The starting design was a 78-residue minibinder that laid two helices against a mostly helical face of a CBS domain-containing protein from Portibacter. All structures and binding outcomes described here were computed, not measured.

Target sequence: MMKNQRVIEIMNKDPKCLEKSSPLKSVVELISAHRFSHVPVLSEGKLVGIVSKSDLINRFLQMLNQTSGKFYSKMLMEHIKVEDIMKADPITIHENDDIEYASELLLQGEFHSLIVLNDKDAVTGIVTAYDILKAKSQ

Starting binder sequence: NPDVEEAERFKKIIRKLRRRAKRLFRRLPEIDDEDDEEEEEEEEELENQLIDAIAEIIRQMEKYEAALERIEEEEEEQ

A model of the two together, with the target as the first chain:
């Protein structure tokens, strides 16, 4: 009797993803251009991490405090990769899970988003706490 | 030397951008004290300003590194 909305009905579909070997510059440019809150990170097509806007900001400012301008620029251009700043093994959900389960996961882990997978473990979407709240407020 | 002057100019720009980013970052925890709609919008705008400042810092650092490479090439050619 109760209506159960599924994650696939409310998620942000087909998110842009980055390879774990991508340079830090790539994630900064992607988030700056598109205002994404989170970007999934892949290795050979498999989900391995997530980069959040907040974590990127914090990590970059830590790096600024630790290095000189010359050393820092060379590190950004050549050495720091997405895998060095991502959170590994992000929390995932299936596109056919209901949004109440998604809500419970977000509350338990104090996360702001979940990466959505299909039956083949391919990334198909991202759902945020805002997306769930918006769907519930109809 | 114009390449040295160029490198110093980019270094000064980077310092100014870094100070701006630090100032913006210090503001961020003050907004997140209460969980209301106006503070969430202000926090998001501040984060967007920070990510844009970071993007500009990276761009200027690339220009600085290019200038340094030209200086090193000139010194090796002597």

The binder's second helix supplied most of the interface. Its Leu50, Ile51, Ile54, Ile57 and Ile58 covered a hydrophobic patch around target Val28, Ile31, Ile57 and Phe60. On either side, binder Asp52 and Glu62 formed salt bridges with target Arg35 and Lys25, respectively. From the first helix, Phe25 rested on target Ile57, Asn58 and Leu61, while Arg18 and Lys22 reached target Leu64 and Asn65. Each mutant was compared with its parent, the best design up to that point.

With I51M and E62A, both in the second helix, predicted binding was diminished. Met51 kept the isoleucine's contacts with target Ile31, Ser32 and Leu56 and added Val28, Lys53 and Ile57. Ala62, however, gave up the salt bridge to target Lys25 and the packing on Met77. That loss may have outweighed the added contacts, though neither mutation was tested alone.

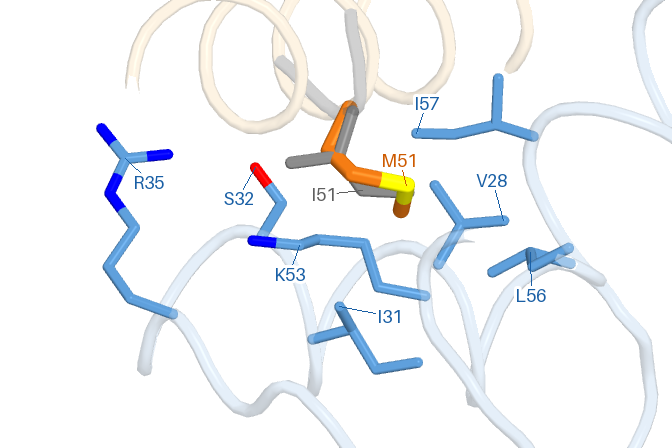
I51M is shown with the old side chain in gray, the new in orange, and target Val28, Ile31, Ser32, Arg35, Lys53, Leu56 and Ile57 in blue. Each close-up shows one of several predicted models, with close polar atoms joined by dashes; the discussion ignores those that don't recur across predictions.

The modelled interaction between the target and the Y64A mutant suffered. Tyr64, late in the second helix, had only grazed target Gly69, and alanine made no lasting contact, while binder Arg18 gained a hydrogen bond to target Thr67. These small changes did not explain the decline.

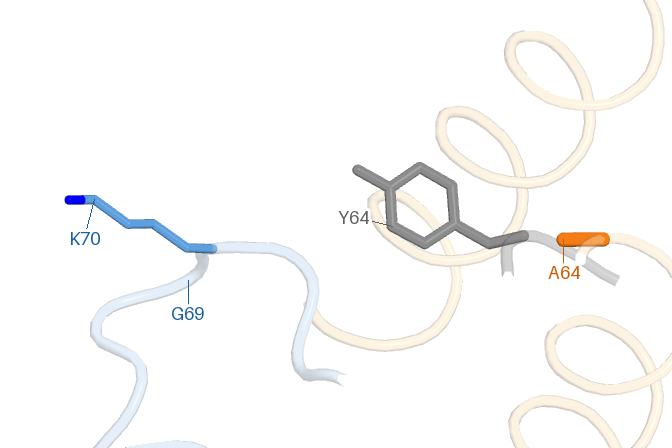
Y64A is shown beside target Gly69 and Lys70.

The E47Q and E62Q changes seemed to do nothing to predicted binding. Both glutamines kept the packing of the second-helix glutamates they replaced, but position 47 lost its hydrogen bond to target Ser54 and position 62 its salt bridge to target Lys25. Binder Met61 picked up target Leu76. Neither charge appeared essential when side-chain length was preserved, and the starting design remained the parent.

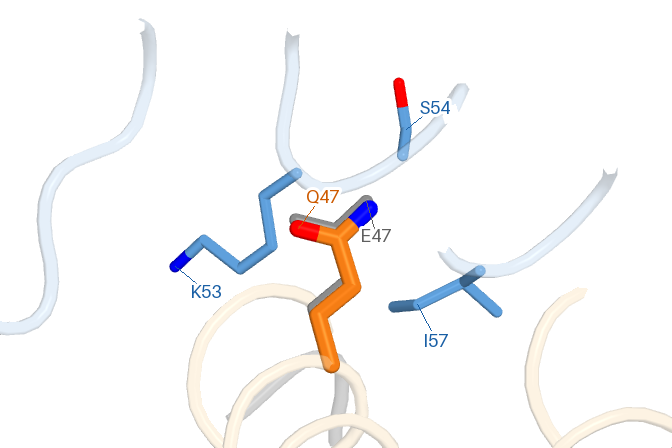
E47Q is shown with target Lys53, Ser54 and Ile57.

The mutant carrying F25S and I58E was predicted to bind less tightly than the parent. Ser25 retained target Leu61 but no longer reached Ile57 or Asn58. Glu58 kept target Lys25 and lost Val28 and Phe60. Each helix had traded a hydrophobic side chain for a polar one, which probably left the target's nonpolar surface less well covered.

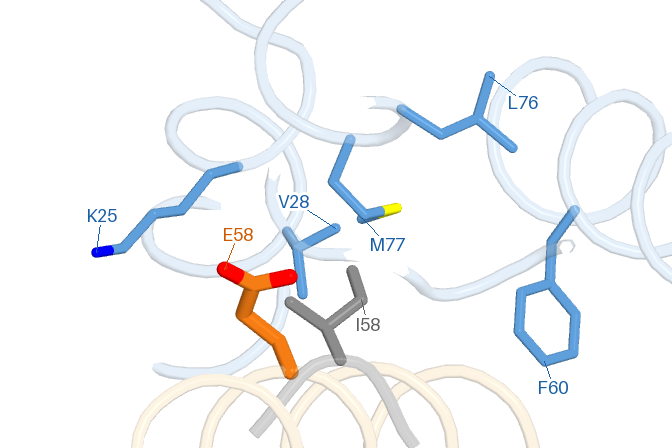
I58E is shown among target Lys25, Val28, Phe60, Leu76 and Met77.

In the presence of L50V and I57L, computed binding appeared weaker. In the middle of the second helix, Val50 still touched target Ile57, and Leu57 kept target Phe60 while adding Leu64. Binder Met61 lost target Tyr72. The contacts offered no clear cause, although either change of shape could have worsened the fit.

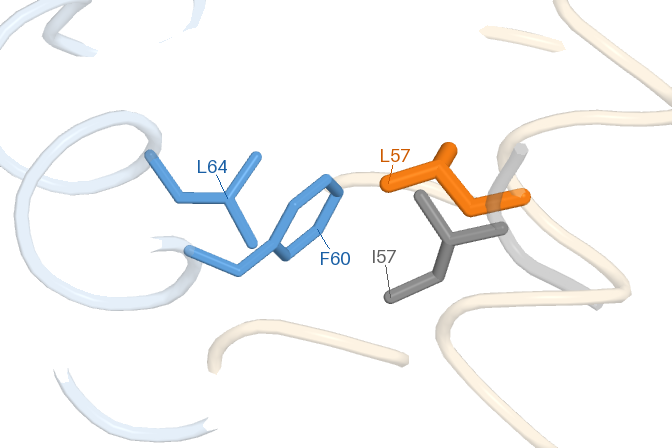
I57L is shown with target Phe60 and Leu64.

The predicted interaction benefited from I58L, and this mutant became the parent. Leucine met the same target residues as isoleucine had, namely Lys25, Val28 and Phe60, while farther along the helix binder Glu65 gained packing and a hydrogen bond with target Ser73. Leucine branches farther from the backbone and generally favors helices more, so it may have let this stretch settle better against the target.

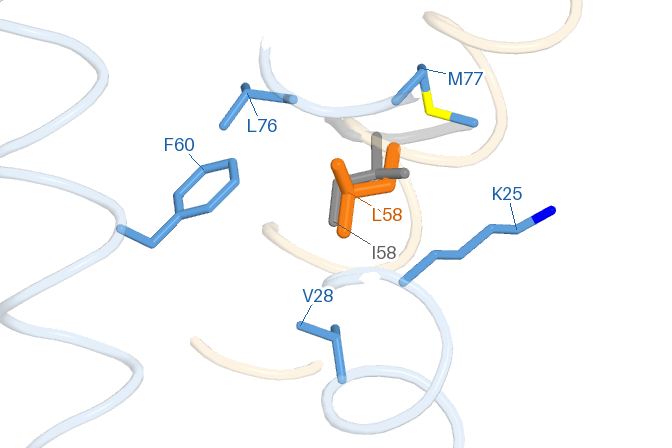
I58L is shown among target Lys25, Val28, Phe60, Leu76 and Met77.

The I57T change seemed to hurt predicted binding badly. Binder Ile57 had lain against target Phe60, and with threonine there the complex could not be modelled with confidence. Threonine is also branched near the backbone but is smaller and carries a hydroxyl, which suggested that the aromatic ring needed a fully nonpolar neighbor.

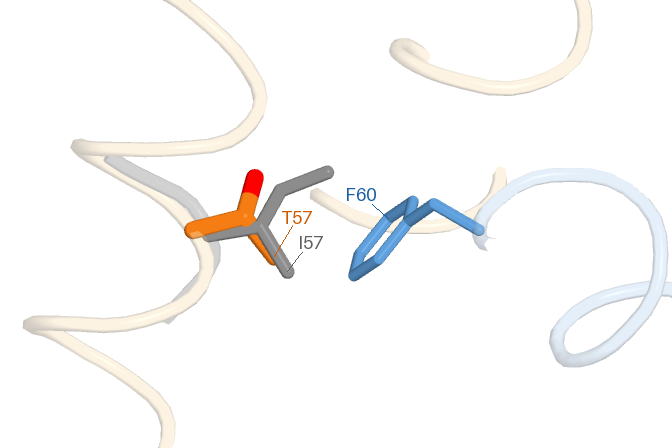
I57T is shown next to target Phe60.

The mutant combining R18M and I51V was predicted to bind more tightly, and both mutations were carried forward. In the first helix, Met18 stayed against target Leu64 without the arginine's hydrogen bond to its backbone. In the second, Val51 kept target Ile31 and Ser32 and exchanged Leu56 for Lys53 and Ile57. Methionine may have been a better match for a leucine, or the compact valine may have seated more easily, but their contributions could not be separated.

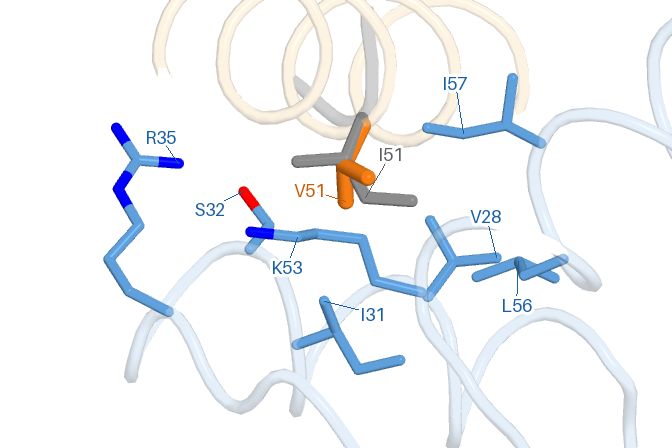
I51V is shown with target Val28, Ile31, Ser32, Arg35, Lys53, Leu56 and Ile57.

With F25M and E44R, modelled binding was diminished. Met25 held only target Leu61, losing the ring's contacts with Ile57 and Asn58. Position 44, in the binder's second helix, merely brushed target Lys53 before and after. Loss of the broad aromatic surface was a plausible cause, though placing arginine near a lysine could also have been unfavorable.

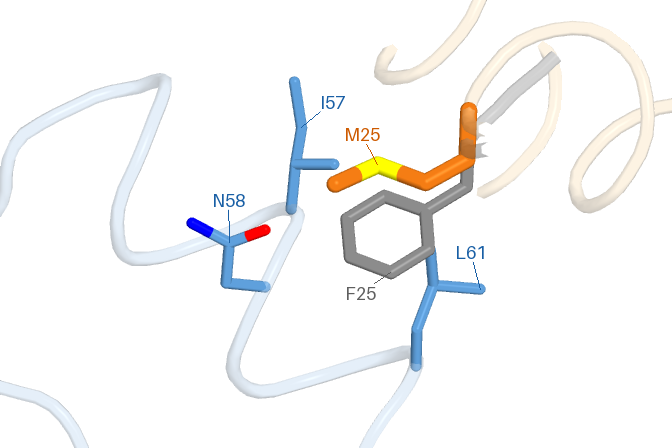
F25M is shown against target Ile57, Asn58 and Leu61.

The computed interaction between the target and the mutant with F25M and L50W suffered severely. No reliable binding arrangement emerged, so new contacts could not be assigned. In the parent, Phe25 and Leu50 converged on target Ile57 from different helices. Because the previous F25M mutant had fared less badly, crowding by tryptophan was a reasonable suspect, alone or together with the missing ring.

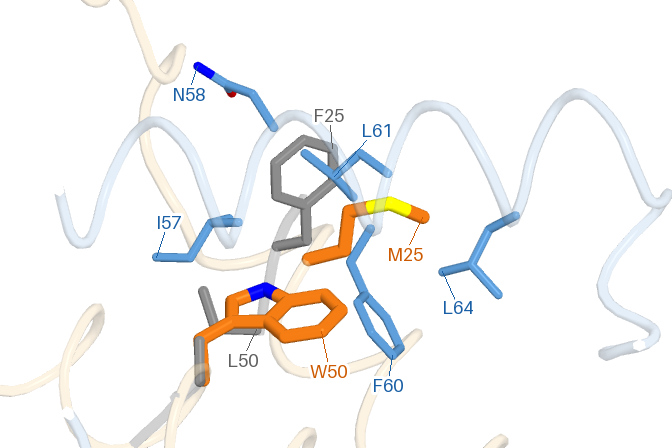
L50W and F25M are shown with target Ile57, Asn58, Phe60, Leu61 and Leu64.

The F25Y and P29K changes seemed to help in the predictions, and this mutant became the parent. Tyr25 preserved the ring's packing on target Ile57, Asn58 and Leu61 and added a hydrogen bond to Asn58. Lys29 bonded to the same asparagine, whereas proline had made no stable contact. Binder Leu58 and Met61 also gained target Met77, and Met61 reached target Phe71. The new hydrogen bonds, or relief of proline strain in the first helix, could have accounted for the pair's gain.

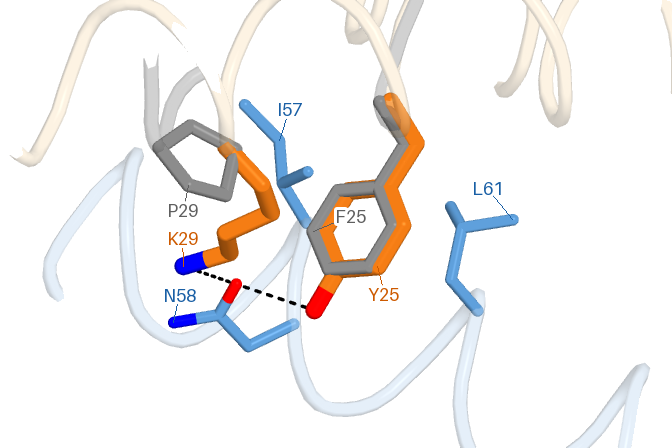
F25Y and P29K are shown with target Ile57, Asn58 and Leu61.

The mutant bearing I14L and V51K was predicted to bind far less tightly, and its placement on the target was uncertain. In the parent, Ile14 of the first helix touched target Phe71, and Val51 sat among target Ile31, Ser32, Lys53 and Ile57. Forcing a long, positive side chain between hydrophobic residues and beside another lysine seemed the likelier problem, although I14L was not isolated.

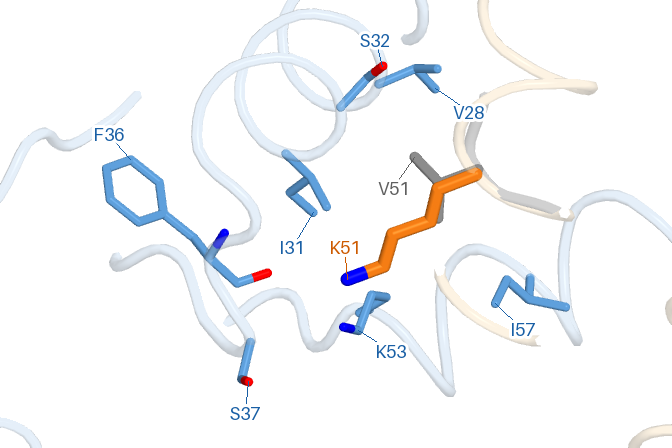
V51K is laid onto the parent's pose, with target Val28, Ile31, Ser32, Phe36, Ser37, Lys53 and Ile57.

In the presence of I14W and N48W, predicted binding fell sharply. Trp14 kept target Phe71 and added Tyr72. In the second helix, Asn48 had touched target Arg35 and hydrogen-bonded to Lys53; Trp48 lost that bond and spread over target Ile31, Arg35, Phe36, Ser37 and Lys53. Binder Glu44 gained a salt bridge to target Lys53, but binder Tyr25 lost its hold on target Ile57 and Asn58. The bulky rings may have shifted the binder away from more valuable contacts.

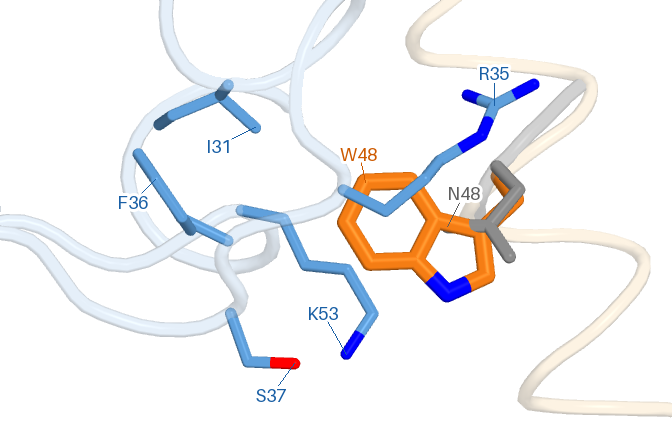
N48W is shown with target Ile31, Arg35, Phe36, Ser37 and Lys53.

The modelled interaction was essentially unaffected by K11A, and the parent was retained. Lys11, early in the first helix, had leaned on target Phe71, while alanine had no persistent partner. That contact appeared dispensable, perhaps because other binder residues also covered the ring.

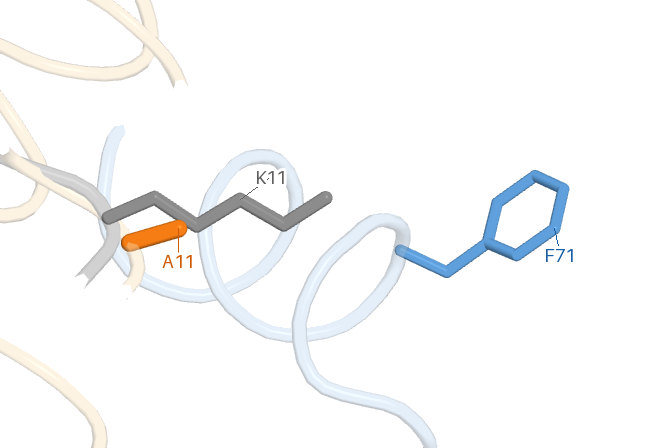
K11A is shown beside target Phe71.

The E47Q and E65L changes seemed to make no difference to computed binding and were not kept. Gln47 lay on target Lys53 and Ile57 as glutamate had. Leu65 lost the hydrogen bonds to target Ser73 and the Lys74 backbone, but still touched both residues and added Met77. Binder Tyr64 and Leu68 gained contacts nearby, while binder Ile14, Met18 and Met61 lost target Phe71. The gains and losses may have cancelled.

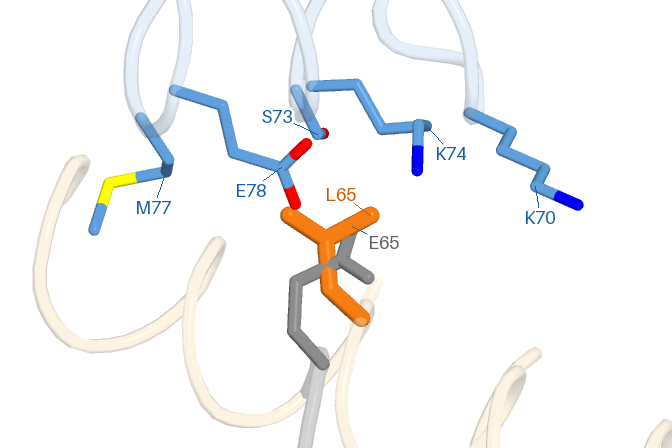
E65L is shown with target Lys70, Ser73, Lys74, Met77 and Glu78.

The mutant with L50F and E62L was predicted to bind much less tightly than the parent. Phe50 kept target Ile57 and added Phe60, while Leu62 kept target Met77 but could not form the salt bridge to Lys25. Binder Val51 gained target Leu56, yet Tyr25 lost target Asn58 and binder Ile54 lost target Ile57. As with tryptophan, a large ring at position 50 may have displaced its neighbors, though Leu62 could have shared the blame.

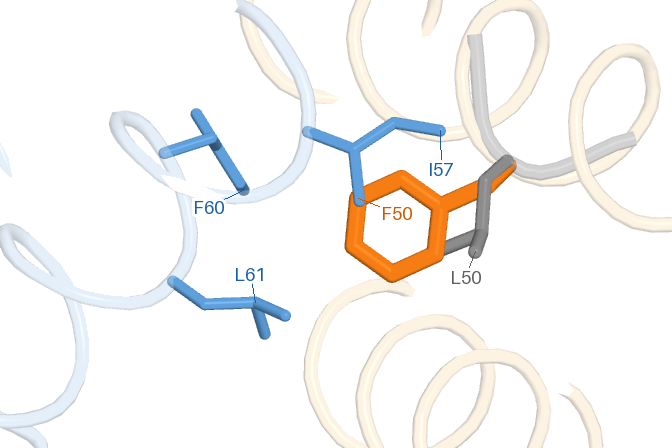
L50F is shown with target Ile57, Phe60 and Leu61.

With E65L alone, predicted binding appeared unaffected, and the parent stood. Leucine again traded the hydrogen bonds to target Ser73 and Lys74 for additional packing on Met77. Binder Ile14, Met18 and Met61 left target Phe71, the first for Ser68 and the others for Tyr72. This end of the interface seemed to accept either polar or hydrophobic contacts.

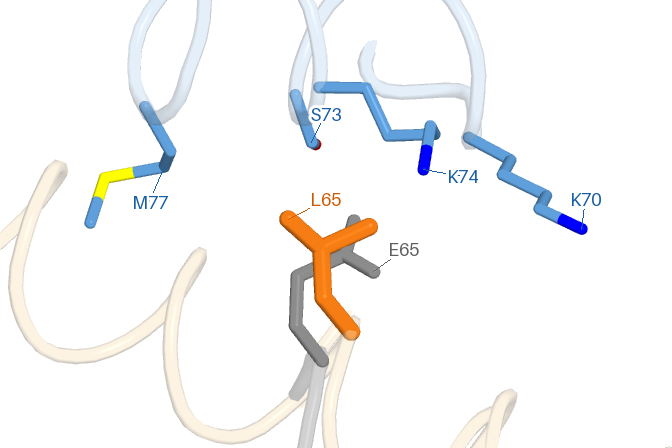
E65L is shown with target Lys70, Ser73, Lys74 and Met77.

The computed interaction between the target and the mutant with K22R and A55L was about unchanged, so neither mutation was adopted. Arg22, like the lysine before it, only skimmed target Leu61, Leu64 and Asn65. In the second helix, Ala55 had scarcely reached target Val28 and Ser32, whereas Leu55 pressed against target Lys25, Val28 and Glu29. Binder Leu58 lost target Met77, possibly offsetting the new packing.

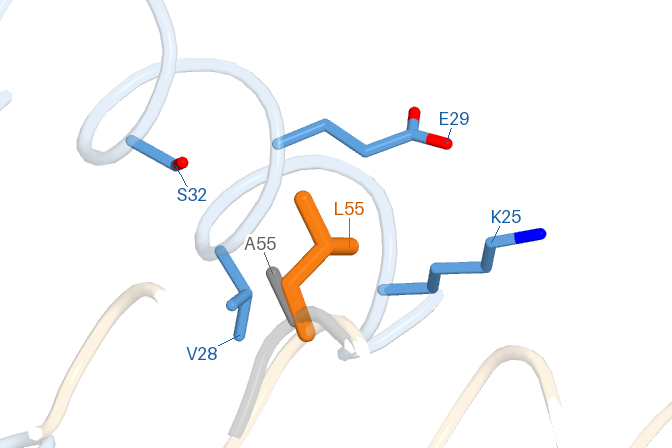
A55L is shown with target Lys25, Val28, Glu29 and Ser32.

The best design overall carried R18M, F25Y, P29K, I51V and I58L. It was predicted to bind far better than the starting design, and its interface was modelled with confidence.

Final binder sequence: NPDVEEAERFKKIIRKLMRRAKRLYRRLKEIDDEDDEEEEEEEEELENQLVDAIAEILRQMEKYEAALERIEEEEEEQ

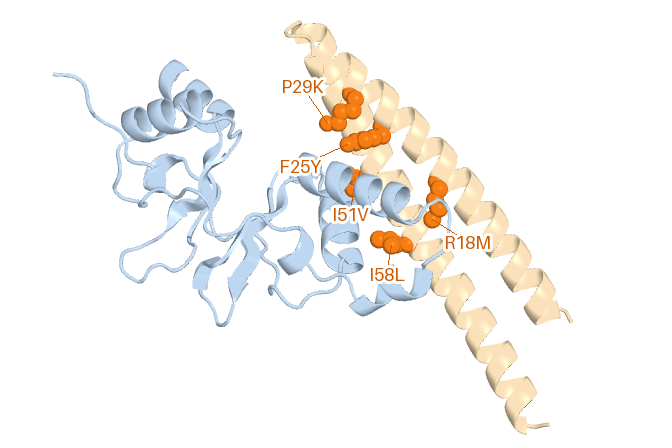
The whole final complex is shown with the target in pale blue, the binder in pale orange, and the side chains that differ from the start as orange spheres.

The predictions favored a binder that covered target Val28, Ile31, Ile57 and Phe60 with a stripe of moderately sized aliphatic side chains: Leu50, Val51, Ile54, Ile57 and Leu58. Single mutations supported leucine over isoleucine at binder position 58 and isoleucine over threonine at 57, while Ile54 was never varied. On the first helix, they favored an aromatic ring at 25, best as tyrosine paired with Lys29 so that both hydrogen-bonded to target Asn58. Met18, which arrived together with Val51, covered target Leu64 and Phe71.

Around that core, the preferred design kept Asn48 and Asp52 facing target Lys53, Ser32 and Arg35, a long polar side chain at 62 near target Lys25, and tyrosine at 64. Binder positions 11, 22, 47, 55 and 65 tolerated the substitutions tried. The predictions argued, mostly through paired mutations, against large rings at 50 or at 14 and 48 together, charged residues at 51 or 58, and removal of the ring at 25. Extra contacts alone did not reliably improve predicted binding, and added bulk fared poorly when it came at the expense of contacts with target Ile57 and Asn58.